The target is the retrotransposon gag domain-containing protein from Colocasia esculenta.

Target sequence: MQTQAHTQAALQAQLEAQAQVPVPQAQDHGRPSIMERFKRMSPPSFKGESDPLLAESWMREIEKIFRAIRCTEDDKVTLATYMLQERADVWWSSLLRTRFEDGAVKVGWDEFVRLFRAKFVPEHIQDKMEQESLS

Starting nanobody, numbered sequentially along the chain: QVQLQESGGGLVQAGGSLRLSCAASGNISSFLGMGWYRQAPGKEREFVAAILLKGDTYYADSVKGRFTISRDNAKNTVYLQMNSLKPEDTAVYYCASAGYGYWGQGTQVTVSS

Structure prediction before any mutation:
């Protein structure tokens, strides 16, 4: 219950030159949210293009951003899937619907990567890319 | 760490309405999607409704047309509007987030005839 705005006005008149009471008015929150920090990195979108190299390139760029912003594991799937569009967004939404209906709501980053690759990067292409050392 | 807190449960007569709320605290960036589930005594927990981050909604057949899920992103809160309630809707209602699978503690809804 805040009722003493005038008390602060009276107090500051006294000792401005010596003891600086830290005034917590500089910033309302002090830090941007993890989503804001992610967006500032200009993350790529992925529309579900058929080229598996585009899918892998997208995943690698997203993971680079995760390292740079040091996001927690809890945030990774949400941040990455925010950048899915068109066919990729439809795929992900349909998958999530099934997971909710089955009560299997836990989807971690490792599982997301597995599901994503199963959809957009066939297994033989994954093996070839690993041997050719995609950079 | 995200905590989910349900509210709005209670006792209501058949045909009545209730609105459940699920407020998230802590780090809100984990909202991949939110769902409502319910569990009646002696029964398995069942899916009720879900809303995804981008706004798509899904409902169990048993509640379609009677229940509406919605989201207020500014308040970090998801709602379940329950109309035309029936005694078989009596259950503990839980909200859950998709991703690492956070669950609330549940709120009791009792529909009397």
């Amino acid at each position: 219950m805040q009722t003493q705005a005038h008390t602060q006005a009276a107090l500051q008149a006294q000792l401005e030159a010596q003891a600086q009471v830290p005034v917590p008015q500089a910033q309302d929150h002090g830090r941007p949210s993890i989503m804001e920090r992610f967006k500032r990195m200009s993350p790529p979108s992925f529309k579900g293009e058929s080229d598996p190299l585009l899918a892998e390139s997208w995943m690698r760029e997203i993971e680079k951003i995760f390292r740079a912003i040091r996001c927690t594991e809890d945030d990774k799937v949400t941040l990455a899937t925010y950048m899915l569009q068109e066919r990729a967004d439809v795929w992900w939404s349909s998958l999530l619907r099934t997971r909710f209906e089955d009560g299997a709501v836990k989807v971690g980053w490792d599982e997301f990567v597995r599901l994503f690759r199963a959809k957009f990067v066939p297994e033989h292409i994954q093996d070839k890319m690993e041997q050719e050392s995609l950079s | 760490q995200v905590q989910l807190q349900e509210s709005g449960g209670g006792l209501v007569q058949a045909g009545g309405s209730l609105r459940l709320s699920c407020a998230a605290s802590g780090n809100i960036s984990s909202f991949l999607g939110m769902g409502w589930y319910r569990q009646a005594p002696g029964k398995e927990r069942e899916f009720v409704a879900a809303i995804l981050l981008k706004g798509d909604t899904y409902y169990a057949d048993s509640v379609k047309g009677r229940f509406t899920i919605s989201r207020d992103n500014a308040k970090n809160t998801v709602y379940l509007q329950m109309n035309s309630l029936k005694p078989e809707d009596t259950a503990v209602y839980y909200c859950a987030s998709a991703g690492y699978g956070y669950w609330g503690q549940g709120t009791q809804v009792t529909v009397s005839s």

All structures and binding effects described here come from computed models of the complex and their scoring, not from measurement.

The first candidate makes two substitutions in the binder's CDR3, S to F at position 97 and Y to E at position 102. S97 only grazes target V105, and Y102 has no consistent partner. The pair is predicted to be strongly deleterious. Neither new residue finds a steady contact, the binder shifts, and its G99 loses a backbone hydrogen bond to target V107. The substitutions may disturb how the loop is presented, and the starting design remains the current lead.

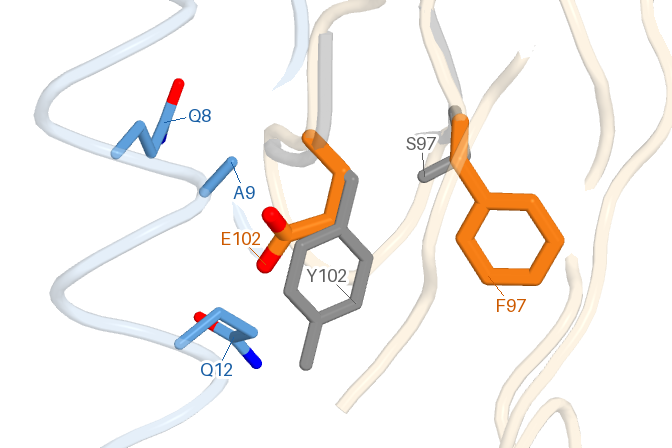
Positions 97 (S to F) and 102 (Y to E) with target Q8, A9 and Q12, the old binder overlaid on the new pose; in close-ups, old side chains are gray, new ones orange and target residues blue. Here and below, any dashes link polar atoms that lie close in one sampled model; only those that persist from model to model count as bonds in the text.

Next come G to R at position 35 in CDR1 and G to S at position 99 in CDR3. G35 lightly touches target F100, while G99 pairs its backbone with those of target V105 and V107. This candidate is far inferior by the score and yields no reliable pose. A long, charged arginine may fit poorly beside the target's aromatic ring, but its effect cannot be separated from the serine's.

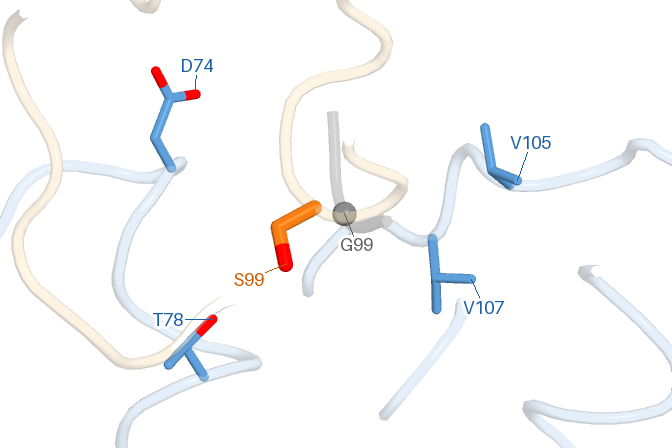
G to S at position 99, overlaid on the earlier pose, with target D74, T78, V105 and V107.

Another candidate combines Y to D at position 58 in CDR2 with A to Y at position 98 in CDR3. Y58 rests against target R97, and A98 against target F100. The predicted effect is neutral, so the lead is unchanged. D58 still meets R97 but sits near the like charge of target E101, and Y98 reaches V105 as well as F100. As the pose moves, binder L32 leaves target W92 and L96, and binder A50 leaves F100. Gains and losses plausibly cancel.

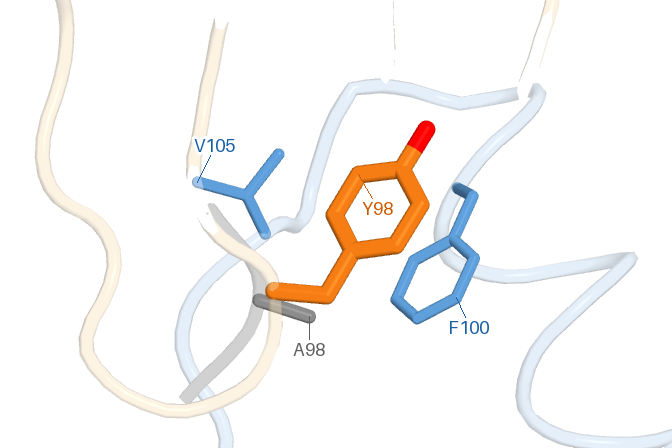
A to Y at position 98 with target F100 and V105, the old binder overlaid on the new pose.

L to N at position 32 in CDR1 is tried with Y to G at position 100 in CDR3. L32 nestles among target V77, T78, W92 and L96, and Y100 lies against target D74. Together they are predicted to destabilize the complex severely. No dependable pose emerges. Asparagine is a poor chemical match for a largely hydrophobic patch and glycine has no side chain to pack, so either could be responsible.

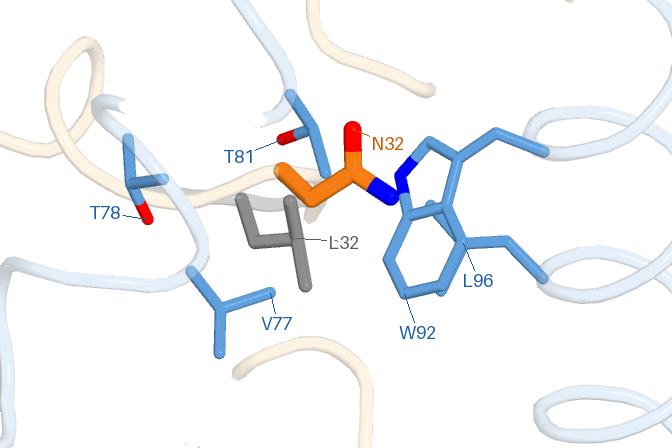
L to N at position 32, overlaid on the earlier pose, with target V77, T78, T81, W92 and L96.

The next substitution is Y to F at position 58, where the binder's tyrosine packs against target R97. It outperforms the starting design in silico and becomes the current lead. F58 keeps the R97 contact and also touches target F100. Without the hydroxyl, the ring probably settles more easily against this nonpolar surface.

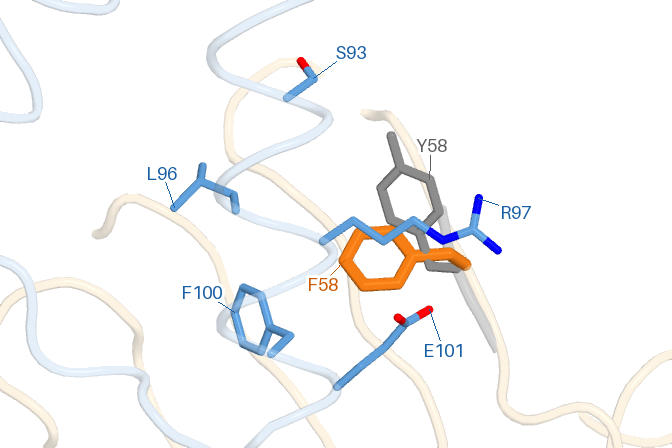
Y to F at position 58, with target S93, L96, R97, F100 and E101.

On this F58 background comes G to N at position 99, replacing the glycine that hydrogen bonds to the backbone of target V105 and V107. The substitution is expected to reduce affinity and is not kept. N99 bonds to target T78 instead, and the backbone pairing disappears. Elsewhere, binder L53 gains contact with target Y82, while binder D56 approaches the like charge of target D89. In this setting, the new bond seems a poor trade for the pairing.

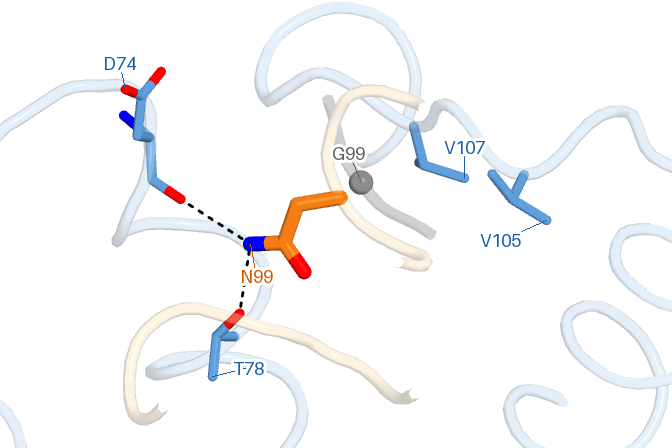
G to N at position 99, with target D74, T78, V105 and V107.

G to W at position 35 is paired with A to I at position 50 in CDR2. Both original residues face target F100, the glycine just brushing it and the alanine packing against it. The candidate underperforms badly in silico, and the model cannot place it with confidence. Enlarging both residues probably crowds the space that receives the target's ring.

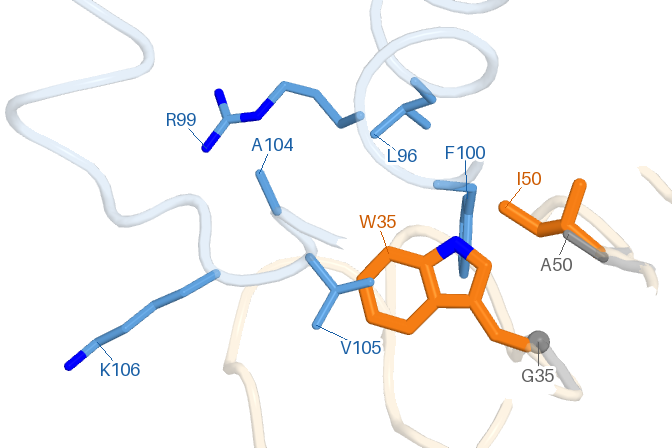
G to W at position 35 and A to I at position 50, overlaid on the earlier pose, with target residues including L96, F100 and V105.

The following candidate has F to G at position 58 and Y to N at position 100. In the current lead, F58 contacts target R97 and F100, while binder Y100 lies against target E73 and D74 and bonds to the D74 backbone. The combination is predicted to be highly deleterious. G58 hardly reaches R97, and N100 only skims target V105 and K106. The pose shifts, bringing binder Y37 onto V105 but costing binder K54 its bond to the target T81 backbone. Losing two aromatic rings likely removes too much contact surface.

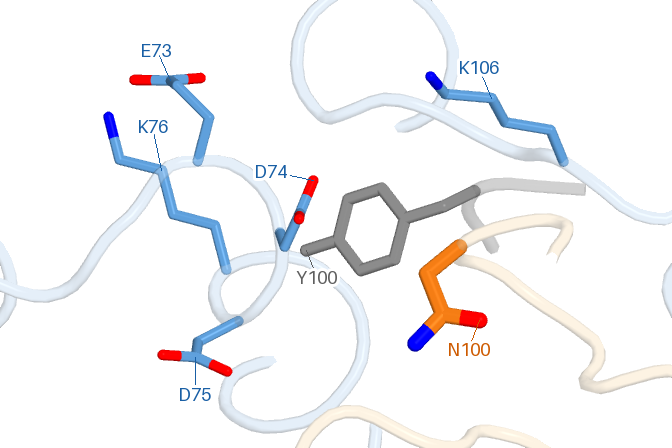
Y to N at position 100, with target E73, D74, D75, K76 and K106.

G to D at position 33 alters a CDR1 residue in only faint contact with target F100. By the score, the result is far inferior to the lead. D33 presses against target L96 and F100, while binder L32 loses target V77 and W92, and binder S30 loses its backbone bond to target T78. New contacts, including binder L53 with target Y82 and binder Y102 with target D74, do not compensate. Placing a carboxylate against hydrophobic side chains is the likely cost.

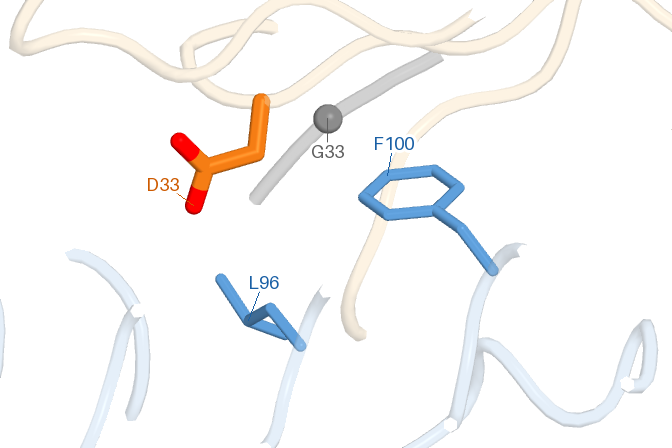
G to D at position 33, with target L96 and F100.

A to Y at position 98 returns, now with S to N at position 29 in CDR1. A98 contacts target F100, and S29 in the current lead merely brushes target T78. The candidate is level with the lead by the score and is not adopted. N29 remains peripheral, and Y98 again adds target V105. In the shifted pose binder Y37 also reaches V105, but it and binder F47 stop packing against F100, and binder L32 leaves target W92. The tyrosine appears to redistribute packing without improving it.

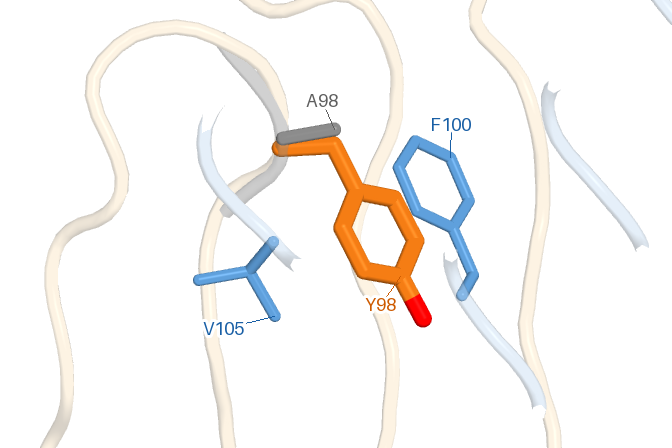
A to Y at position 98 with target F100 and V105, the old binder overlaid on the new pose.

F to N at position 31 replaces a CDR1 ring that scarcely touches target T78. This is predicted to destabilize the complex. N31 makes the same marginal contact, although the pose moves. The contacts do not explain the loss; the phenylalanine may help shape the loop.

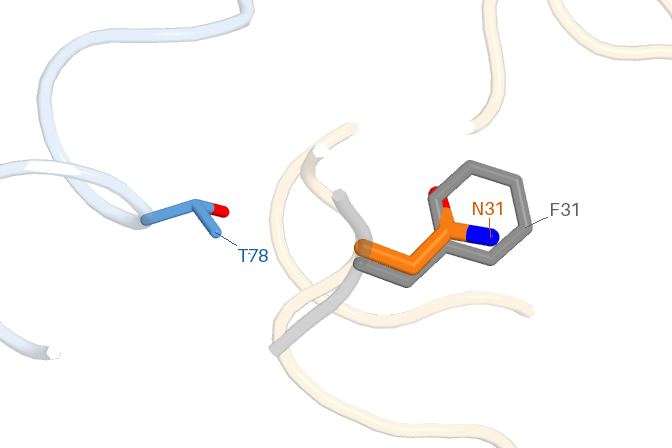
F to N at position 31 with target T78, the old binder overlaid on the new pose.

A to L at position 50 is combined with Y to N at position 100. A50 sits against target F100, and binder Y100 against target E73 and D74. Affinity is expected to drop sharply. L50 touches target R97 and F100, and in the shifted pose binder A96 gains F100 while binder L52 loses it. N100 again abandons the acidic residues and only grazes target V105 and K106. Every candidate lacking Y100 fares very poorly, which suggests the tyrosine matters, though it is never replaced alone.

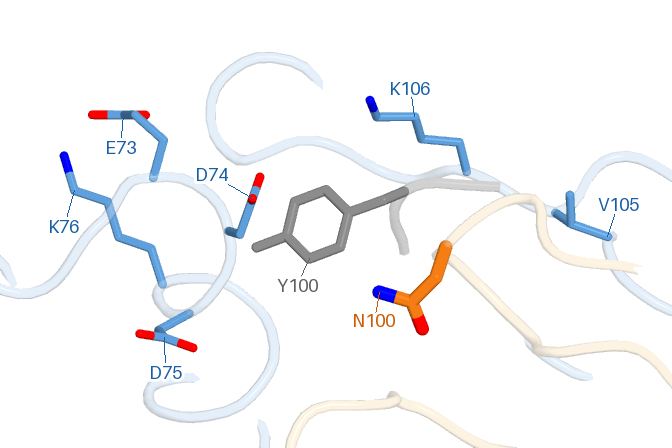
Y to N at position 100, with target residues including E73, D74, V105 and K106.

In CDR2, L to D at position 53 changes a residue with only a glancing contact to target T78. The candidate underperforms the lead in silico. D53 is just as loosely engaged, and its neighbor K54 loses a hydrogen bond to the target Y82 backbone. The added negative charge may draw that lysine out of position.

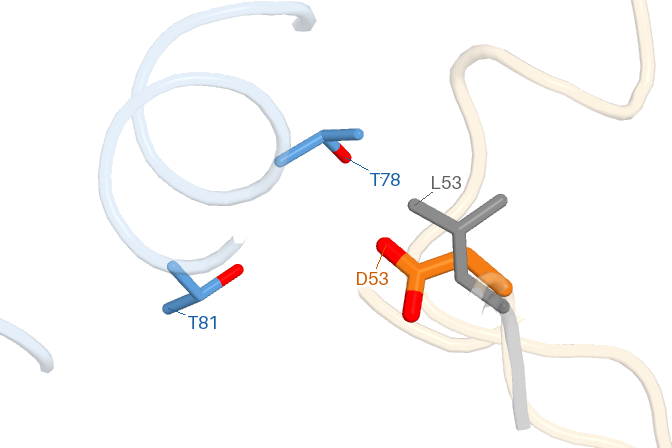
L to D at position 53, with target T78 and T81.

Next are F to W at position 31 and G to Y at position 101 in CDR3. F31 is barely in reach of target T78, and G101 of target V105 and K106. The pair is predicted to destabilize the complex greatly. W31 gains nothing, while Y101 packs against target A104 and V105 and bonds to the A104 backbone. However, binder G99 loses its backbone bond to V105. That pairing may be worth more than the added packing, though the tryptophan could also contribute.

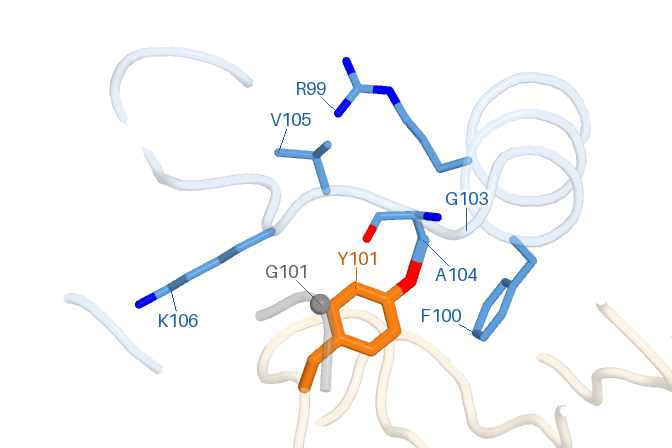
G to Y at position 101, with target residues including A104, V105 and K106.

L to F at position 32 enlarges the binder residue seated among target V77, T78, W92 and L96. The substitution is predicted to be deleterious. F32 retains those partners, adds target V107 and forms a backbone hydrogen bond to T78, so the contacts alone do not account for the result. The rigid ring may simply fit this patch less comfortably than leucine.

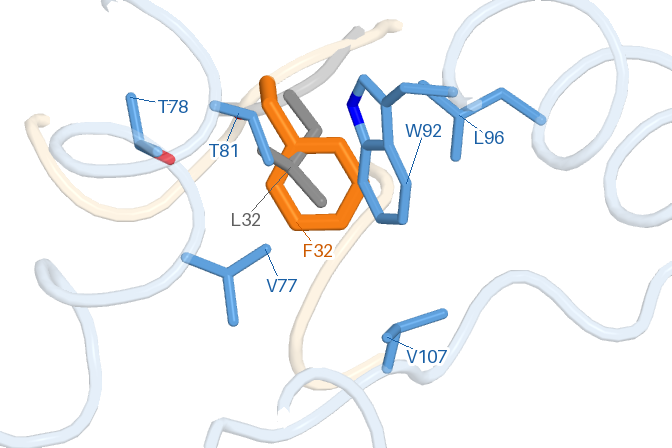
L to F at position 32 with target V77, T78, W92, L96 and V107, the old binder overlaid on the new pose.

G to P at position 35 is tried together with G to N at position 99. G35 lightly touches target F100, and G99 pairs with the backbone of target V105 and V107. This candidate is superior by the score and becomes the current lead. P35 packs against F100, and N99 now bonds to the backbone of both V105 and V107. Binder Y37 gains V105 and binder F58 gains target S93, although binder S30 loses its bond to target T78, binder L32 leaves target V77, and binder D56 nears the like-charged target D89. Since N99 alone is inferior on the same background, the proline makes the difference here, perhaps by filling space beside F100 and favoring a pose that suits the asparagine. Proline alone is untested.

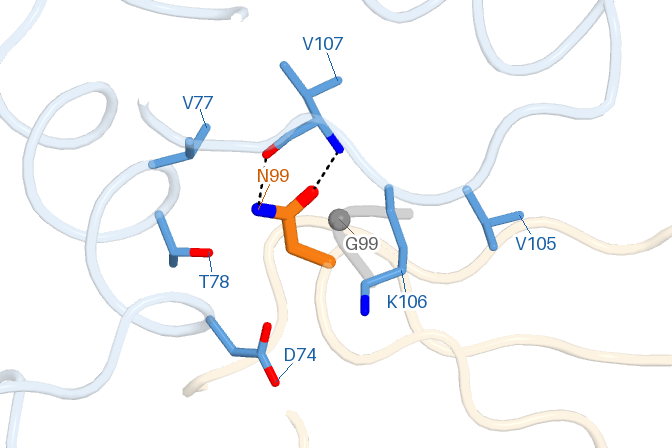
G to N at position 99, with target residues including T78, V105 and V107.

The best design overall carries G to P at position 35, Y to F at position 58 and G to N at position 99. It far outperforms the starting nanobody in silico, and its interface is predicted with confidence.

Final sequence: QVQLQESGGGLVQAGGSLRLSCAASGNISSFLGMPWYRQAPGKEREFVAAILLKGDTFYADSVKGRFTISRDNAKNTVYLQMNSLKPEDTAVYYCASANYGYWGQGTQVTVSS

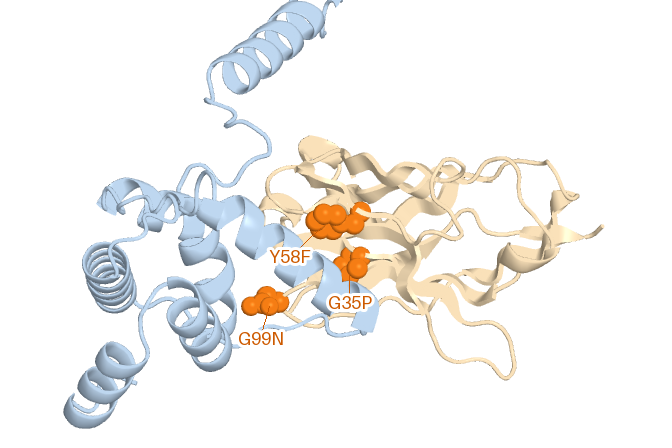
The final complex, with the target pale blue, the binder pale orange and the side chains that differ from the start as orange spheres.

The predictions favor a binder that surrounds target F100 with nonpolar side chains: compact ones at P35, A50 and A98, and larger ones at F47 and L52, with Y37 bonding to the F100 backbone. They prefer leucine at binder position 32, against target T78, W92 and L96, and phenylalanine at position 58, beside target R97. Polar anchoring comes from binder K54, which forms a salt bridge with target D89 and bonds to the backbone of target T81, Y82 and L84. In CDR3, the models favor keeping Y100 against target D74 and D75 and preserving the bonds from position 99 to the backbone of target V105 and V107, with asparagine beneficial only alongside P35.

They disfavor aspartate at binder positions 33 and 53, asparagine in place of F31, and combinations that put bulky residues at position 35 or enlarge A50. Extra contacts do not ensure a better predicted complex, especially when they displace the L32 packing or the CDR3 backbone bonds.